Designing a nanobody against acyl carrier protein

The target is acyl carrier protein from Gammaproteobacteria: MVNLDVIKKALEESGAAVDTEGLVLDKTFEEAGFDSLDMFNLFVELEQLTGHQVPDELIDELTSPAALIAYFSKLND

The starting binder is a nanobody, numbered sequentially along its chain: QVQLVESGGGLVQAGGSLRLSCAASGATDDFIVMTWFRQAPGKEREFVAAVISSNGHTTYLPSVKGRFTISRDNAKNTVYLQMSSLKPEDTAVYYCGGLLPDPDDPNNVEDYWGQGTQVTVSS

Backbone model:
């Protein structure tokens, strides 16, 4: 359910100024130019979309689209 | 056809160690990311660890960080979970997961899931 298209859309709808075309699965959001405010807004949107809250301590660990997608992939039953 | 098969589970005393293995078969591409999840009876499924193949970056559930190590064998499509300092609360069925690239859509992935292996930690 969460895939790169969903992540790109969530960043765009949350008002990120950085173009999402630079996002690829295995590079970090920081490498694509997104800052900590963009990431905060992304996690808020994904939690609303999926109904699953990301533990605060995992936020520092889920730094790429692939890690984020993998985290959500098994929670959507 | 791609399959993930977990092994290495068993019964262990608290403080002990186990190494779980997850062998992938049928895949010709490298997995983008491989994961471990776990589920104890009556509880929700819980993320445990992930490793990204291209750069080796790892992610861990906070309660297992420092005790569990996820690793990948570059010569085989196999991921491991080395568990040490095991606690009774680590008792669960452990599932291996993996994401392969979707050949038709670079923004999408194919999601694979194993059958699970039981880990029981006795006090």
């Amino acid at each position: 359910m969460v895939n790169l298209d969903v992540i790109k859309k969530a960043l765009e709808e949350s008002g990120a100024a950085v173009d999402t075309e630079g996002l690829v699965l295995d590079k970090t959001f920081e490498e694509a130019g997104f800052d900590s405010l963009d990431m905060f807004n992304l996690f808020v949107e994904l939690e609303q979309l999926t109904g699953h809250q990301v533990p605060d301590e995992l936020i520092d660990e889920l730094t790429s689209p692939a890690a984020l997608i993998a985290y959500f992939s098994k929670l959507n039953d | 056809q791609v399959q993930l098969v977990e092994s290495g589970g068993g019964l262990v005393q608290a403080g002990g160690s186990l190494r779980l293995s997850c062998a992938a078969s049928g895949a010709t591409d490298d997995f983008i990311v491989m994961t471990w999840f776990r589920q104890a009876p009556g509880k929700e499924r819980e993320f445990v660890a992930a490793v990204i193949s291209s750069n080796g970056h790892t992610t861990y559930l906070p309660s297992v960080k420092g005790r569990f190590t996820i690793s990948r064998d570059n010569a085989k499509n196999t991921v491991y979970l080395q568990m040490s300092s095991l606690k009774p609360e680590d008792t669960a069925v452990y599932y291996c997961g993996g994401l392969l690239p979707d050949p038709d859509d670079p923004n999408n992935v194919e999601d694979y899931w194993g059958q699970g292996t039981q880990v029981t930690v006795s006090s």

All structures and binding outcomes here are computer predictions, not measurements.

Problem. The change S54P, in the binder's CDR2, would impair predicted recognition of the target. True?

Solution. True, predicted recognition is impaired. Binder Ser54 hydrogen bonds to Asp26 in a target loop. Proline still rests against Asp26 but has no donor to offer it, which probably explains the loss. The starting design stays.

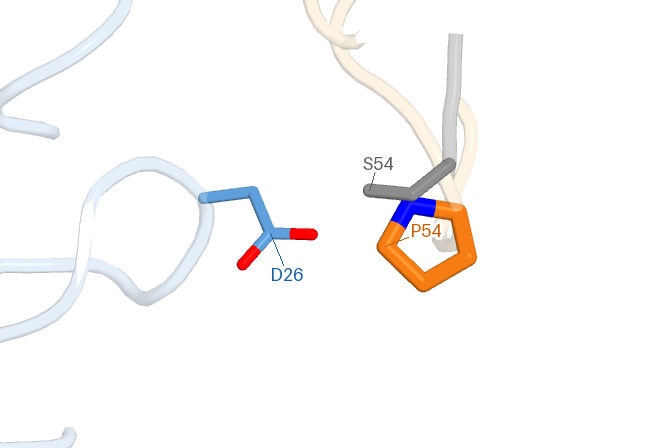
S54P beside target Asp26, with the old side chain in gray, the new one in orange and the target in blue. These views use one predicted model apiece and draw its polar contacts as dashes; the text counts only contacts that most of the models share.

Problem. How does P106R, in CDR3, alter predicted recognition?

Solution. It is essentially unchanged. Proline and arginine both only graze target Leu25, so the new charge seems to find no partner. The change is not kept.

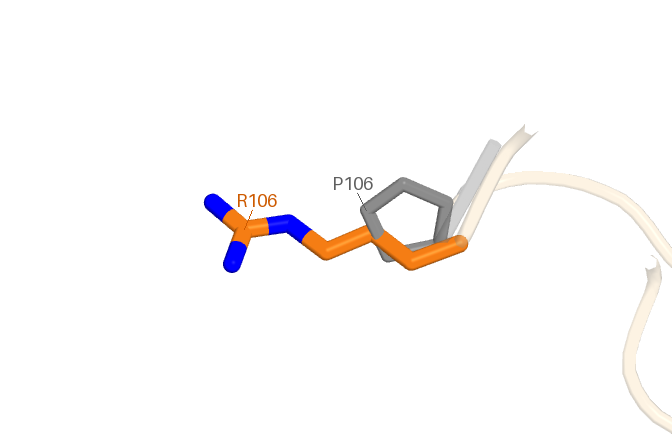
P106R, with no target residue near enough to be drawn.

Problem. True or false: a design with T59R in CDR2 and D105N, V109L and D111Y in CDR3 would outperform the best design so far in predicted binding.

Solution. False, it falls far behind and is dropped. Previously, binder Thr59 hydrogen bonded to the backbone of target Glu61, Val109 lay against Leu25, Asp111 paired with Lys74, and Asp105 sat near the like-charged Asp5. The model cannot place the new design reliably, so no one change can be blamed.

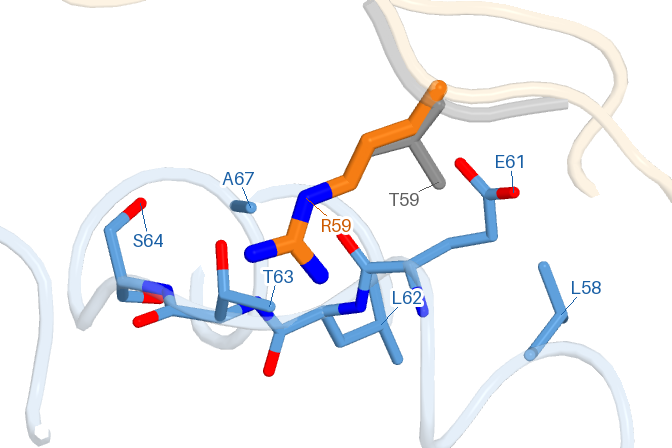
T59R laid onto the earlier pose, near target Glu61, Leu62 and Thr63.

Problem. Combining T58I and T59A in CDR2 with N107L and N108V in CDR3 would impair predicted recognition. True?

Solution. Not true; it holds steady, and the changes are not kept. Binder Ala59 cannot make threonine's hydrogen bond to target Glu61. Leu107 touches Leu4 but gives up asparagine's bonds to Leu4, Asp5 and Lys8. Val108 leaves Asn3, and position 58 stays peripheral. New contacts may compensate, including a bond from binder Asn55 to the backbone of target Asp26.

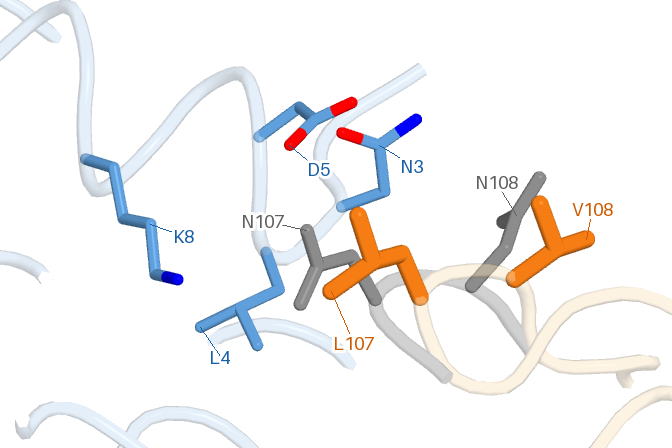
N107L and N108V near target Asn3, Leu4, Asp5 and Lys8.

Problem. How do V33I in CDR1 and G97P, L99A and P106I in CDR3 together alter predicted recognition?

Solution. It worsens sharply, leaving no dependable binding geometry, and the design is discarded. Binder Val33 and Leu99 had covered target Ala70, with Leu99 also reaching Ile69, while Gly97 and Pro106 were marginal. Alanine may leave that nonpolar patch bare, or the new proline may distort CDR3; this design cannot separate the causes.

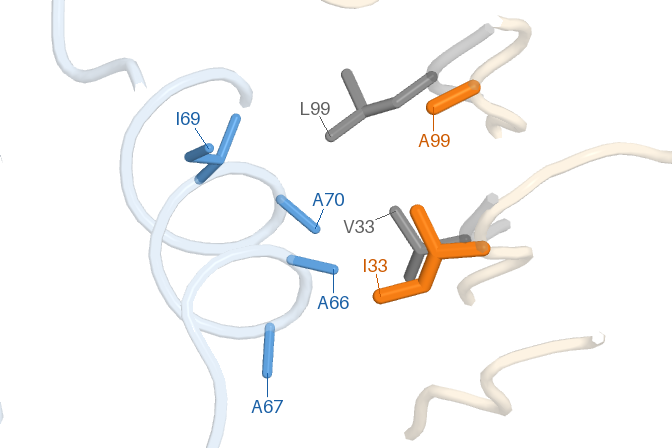
V33I and L99A by target Ala66, Ala67, Ile69 and Ala70.

Problem. True or false: N55S in CDR2 with L99V, P106A and N107F in CDR3 would outperform the best design so far in predicted binding.

Solution. False, it does far worse, and its placement is uncertain. Binder Asn55 and Pro106 had little contact to lose. Valine shortens the side chain facing target Ile69 and Ala70, and phenylalanine cannot reproduce Asn107's side-chain bonds to Asp5 and Lys8. Either could contribute. The starting design stays.

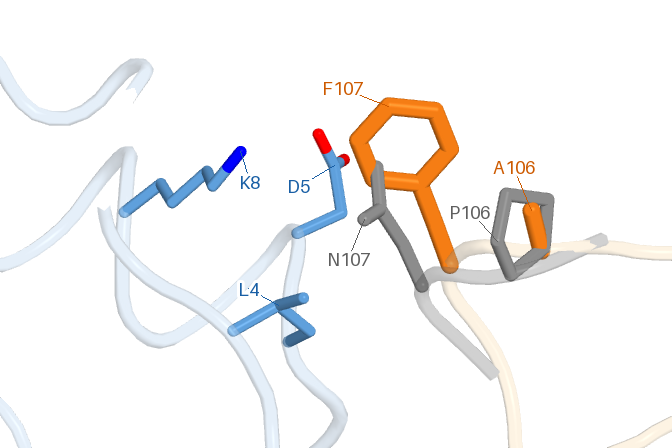
N107F and P106A near target Leu4, Asp5 and Lys8.

Problem. D111V, in CDR3, would impair predicted recognition. True?

Solution. Not true; predicted recognition improves. Binder Asp111 formed a salt bridge with target Lys74, whereas valine only brushes Met1 and Ser73. The binder's framework gains contacts, however: Tyr95 with target Lys74, Trp113 with Ser73, and Arg45 with Asp77. An exposed salt bridge often contributes little because water competes for both charges, and closer framework packing may be worth more. D111V is carried forward.

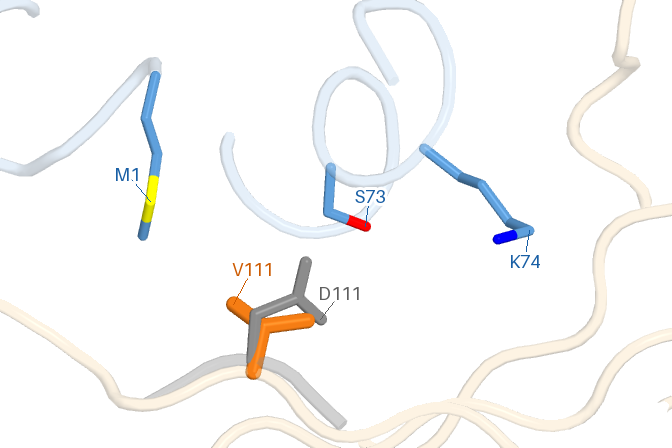
D111V with target Met1, Ser73 and Lys74.

Problem. How does N55S alone, in CDR2, alter predicted recognition?

Solution. It stays about the same. Binder Asn55 only skims target Asp26, and the shorter serine makes no lasting contact, so little seems to be at stake. Asn55 stays.

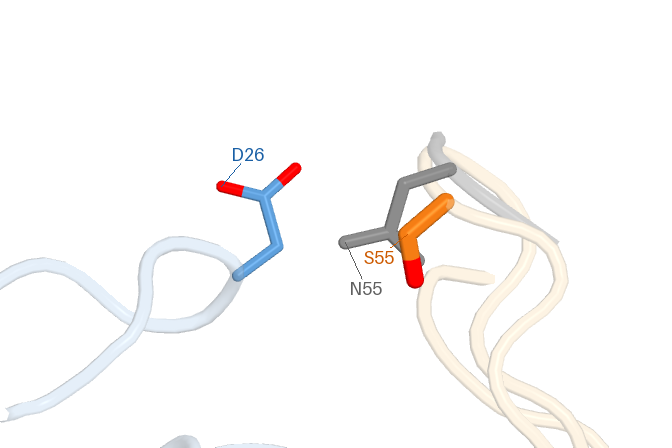
N55S near target Asp26.

Problem. True or false: the CDR2 variant S54D would outperform the best design so far in predicted binding.

Solution. False, it underperforms. The serine's hydrogen bond to target Asp26 gives way to two negative charges close together. Repulsion may add to the cost, but the feature shared with S54P is the missing hydroxyl donor. Ser54 stays.

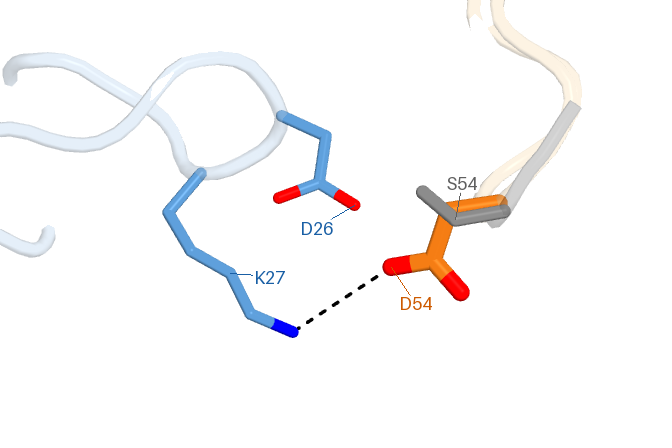
S54D beside target Asp26 and Lys27.

Problem. V33L, in CDR1, would impair predicted recognition. True?

Solution. Not true; it stays level. Binder Val33 now sits against target Ala66, and the longer leucine also reaches Ala67. Contacts with target Leu75, Leu58 and Asn3 are lost elsewhere, perhaps cancelling the gain. Val33 stays.

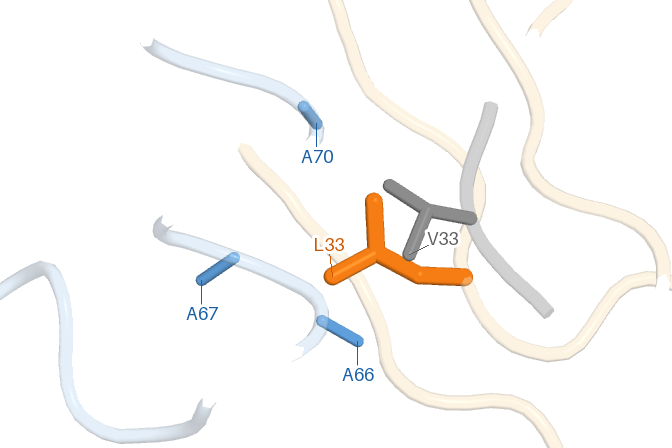
V33L against target Ala66, Ala67 and Ala70.

Problem. How do I52F and S54G in CDR2, with D105S and V109P in CDR3, alter predicted recognition?

Solution. It worsens, and the changes are dropped. Binder Phe52 extends from target Ala66 to Ala67, Pro109 adds Ile69 to its Leu25 contact, and Ser105 removes a charge near Asp5. But Gly54 cannot make serine's bond to Asp26, and binder Thr59 loses its bond to Glu61. Those losses plausibly outweigh the extra packing.

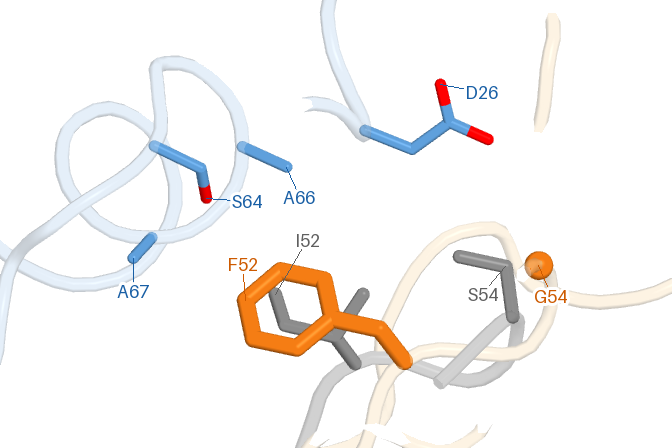
I52F and S54G near target Asp26, Ser64, Ala66 and Ala67.

Problem. True or false: A50G and I52D in CDR2, with N107D and V109L in CDR3, would outperform the best design so far in predicted binding.

Solution. False, it does far worse, docks differently and is discarded. Binder position 52 leaves target Ala66, and its aspartate bonds to the backbone of Ser36 and Leu37, beside the like-charged Asp35. Asp107 loses the hold on Leu4 and Asp5, while Gly50 and Leu109 make only glancing contacts. Negative charges facing a nonpolar patch and an acidic residue may have made the original site unattractive.

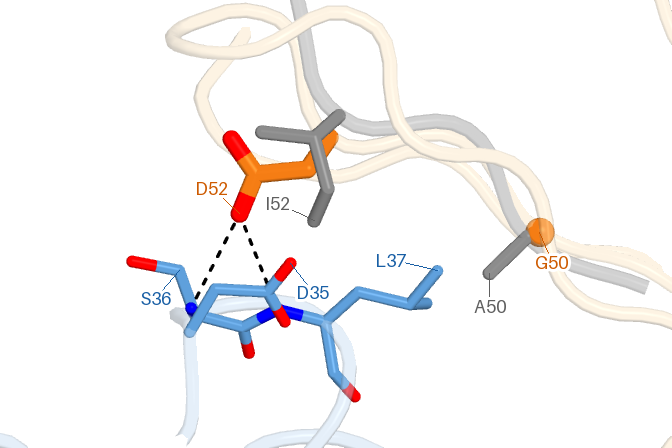
I52D and A50G near target Asp35, Ser36 and Leu37, with the old binder laid onto the new pose.

Problem. I32Y, in CDR1, would impair predicted recognition. True?

Solution. True, and severely: the model no longer settles on a trustworthy complex. Binder Ile32 only lightly touches target Leu25 and Ala66, so lost contacts hardly explain this. The tyrosine ring may be too bulky for the space, or may reshape the loop. Ile32 stays.

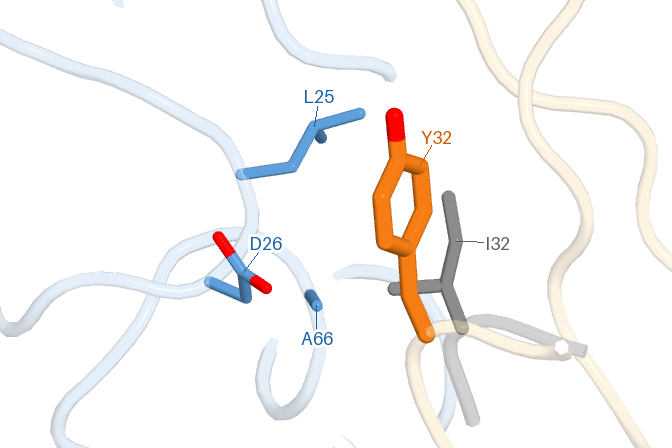
I32Y near target Leu25, Asp26 and Ala66.

Problem. How does I52L, in CDR2, alter predicted recognition?

Solution. It is effectively unchanged. Leucine keeps isoleucine's contact with target Ala66 and adds Ala67, and binder His57 gains a bond to the Glu61 backbone, with no net benefit. Either aliphatic side chain appears to suit these alanines. Ile52 stays.

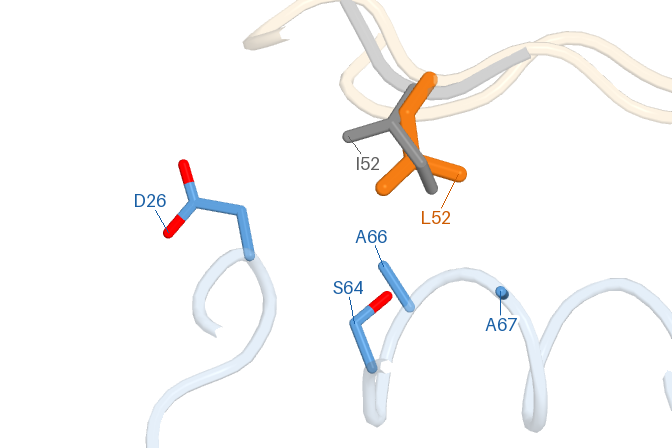
I52L by target Asp26, Ser64, Ala66 and Ala67.

Problem. True or false: the CDR3 variant L99I would outperform the best design so far in predicted binding.

Solution. True, it outperforms it. Both side chains lie against target Ile69 and Ala70, but the surroundings shift. Binder Ile32 now meets target Leu25, Phe47 meets Ala70, and Asp105 no longer sits close to Asp5. Binder Asn107 trades its side-chain bond to Asp5 for one between backbones. Isoleucine's different branching may seat the loop better without sacrificing size. L99I joins D111V.

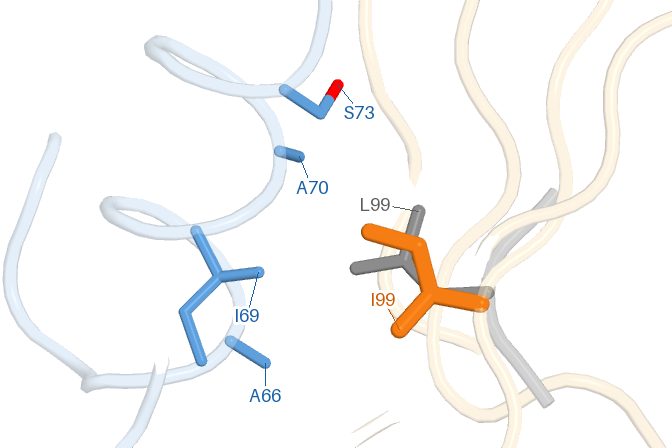
L99I against target Ala66, Ile69, Ala70 and Ser73.

Problem. P101E, in CDR3, would impair predicted recognition. True?

Solution. Not true; it remains steady. Binder Pro101 has no regular partner, while glutamate reaches target Leu25. Binder Asn107 loses its packing against Leu4, which may offset that gain. The change is not kept.

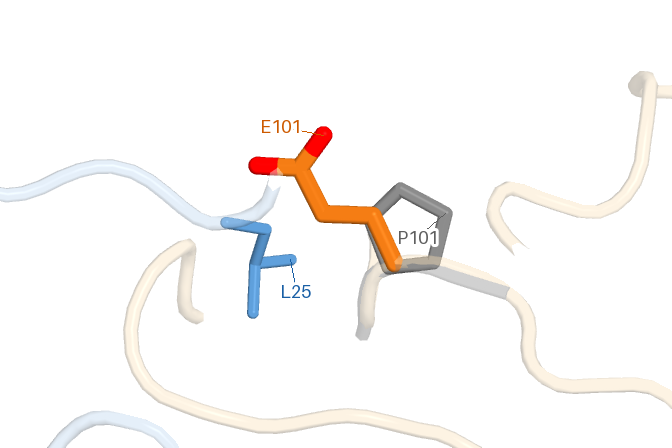
P101E beside target Leu25.

Problem. How does N107H, in CDR3, alter predicted recognition?

Solution. It worsens. Histidine keeps the backbone bond to target Leu4 and still bonds to Asp5, but loses asparagine's contact with Lys8 and its backbone pairing with Asp5. Binder Asp105 also returns close to Asp5. The ring probably fits this helix less well, although the earlier tie with Leu107 suggests that lost bonds are not the whole explanation. Asn107 stays.

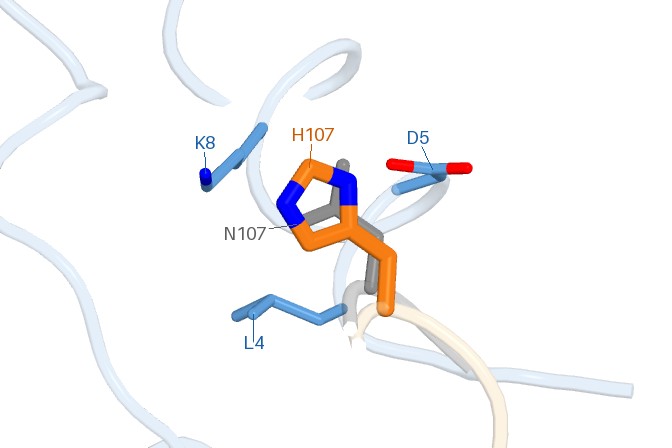
N107H with target Leu4, Asp5 and Lys8.

Problem. True or false: S54Y and N55K in CDR2, with P101F and N108T in CDR3, would outperform the best design so far in predicted binding.

Solution. False, it falls far short and is dropped. Binder Tyr54 leans on target Asp26 without serine's hydrogen bond, and Lys55 finds no steady partner. Phe101 reaches Leu25, but Thr108 gives up the bond that Asn108 now makes to Asn3, and binder Asn107 loses Leu4. Weakening both CDR2 and CDR3 contacts may explain the size of the drop.

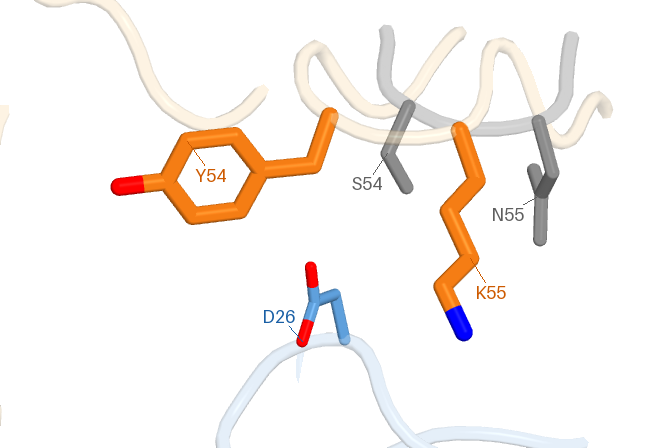
S54Y and N55K near target Asp26.

Problem. M34R in CDR1, with P101Q, D105N and N108L in CDR3, would impair predicted recognition. True?

Solution. Not true; predicted recognition improves, and all four changes are kept. Binder Gln101 reaches target Leu25, which proline did not, and Leu108 packs against Asn3 in place of a hydrogen bond. Asn105 brings a neutral amide lightly up to Asp5, and binder Asn107 regains its side-chain bond to that aspartate. Neither methionine nor arginine at 34 has a steady target contact. Less negative charge may suit this acidic target, but no single change can take the credit.

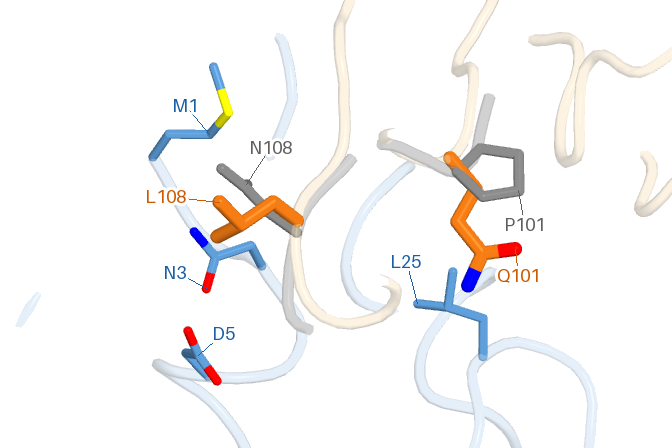
N108L and P101Q near target Met1, Asn3, Asp5 and Leu25.

The best design overall carries M34R, L99I, P101Q, D105N, N108L and D111V. It has a confidently modelled interface and is predicted to bind far better than the start: QVQLVESGGGLVQAGGSLRLSCAASGATDDFIVRTWFRQAPGKEREFVAAVISSNGHTTYLPSVKGRFTISRDNAKNTVYLQMSSLKPEDTAVYYCGGILQDPDNPNLVEVYWGQGTQVTVSS

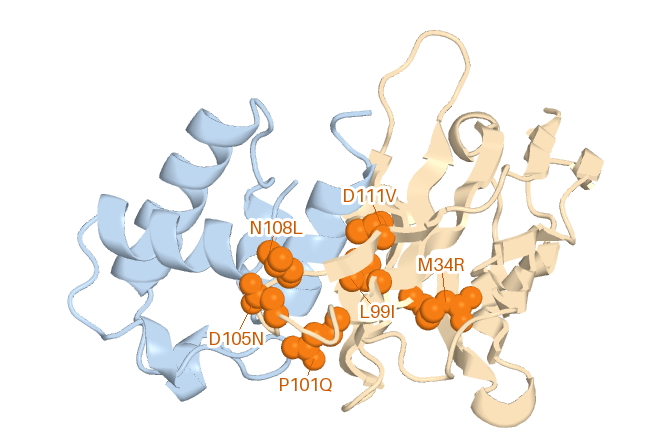
The final complex, with the target pale blue, the binder pale orange and the side chains that differ from the start as orange spheres.

The predictions favor aliphatic side chains over the target's helical patch of Ala66, Ala67, Ile69 and Ala70: isoleucine at binder position 99, valine or leucine at 33, and isoleucine or leucine at 52. Around target Lys74, they favor packing by the binder's Phe37, Arg45, Tyr95 and Trp113, with valine at 111 preferred to a salt-bridging aspartate.

At the polar edges, they favor compact hydrogen-bonding residues: binder Ser54 for target Asp26, and Asn107 for Leu4, Asp5 and Lys8. Binder Thr59 and Lys65 hold target Glu61, although one design lost the threonine's bond at no net cost. Binder positions 55, 101 and 106 look more tolerant.

The predictions argue against replacing binder Ser54 or putting tyrosine at 32 or histidine at 107. Shrinking position 99 and placing aspartate at 52 or 107 also look unfavorable, though those changes were seen only in combination with others.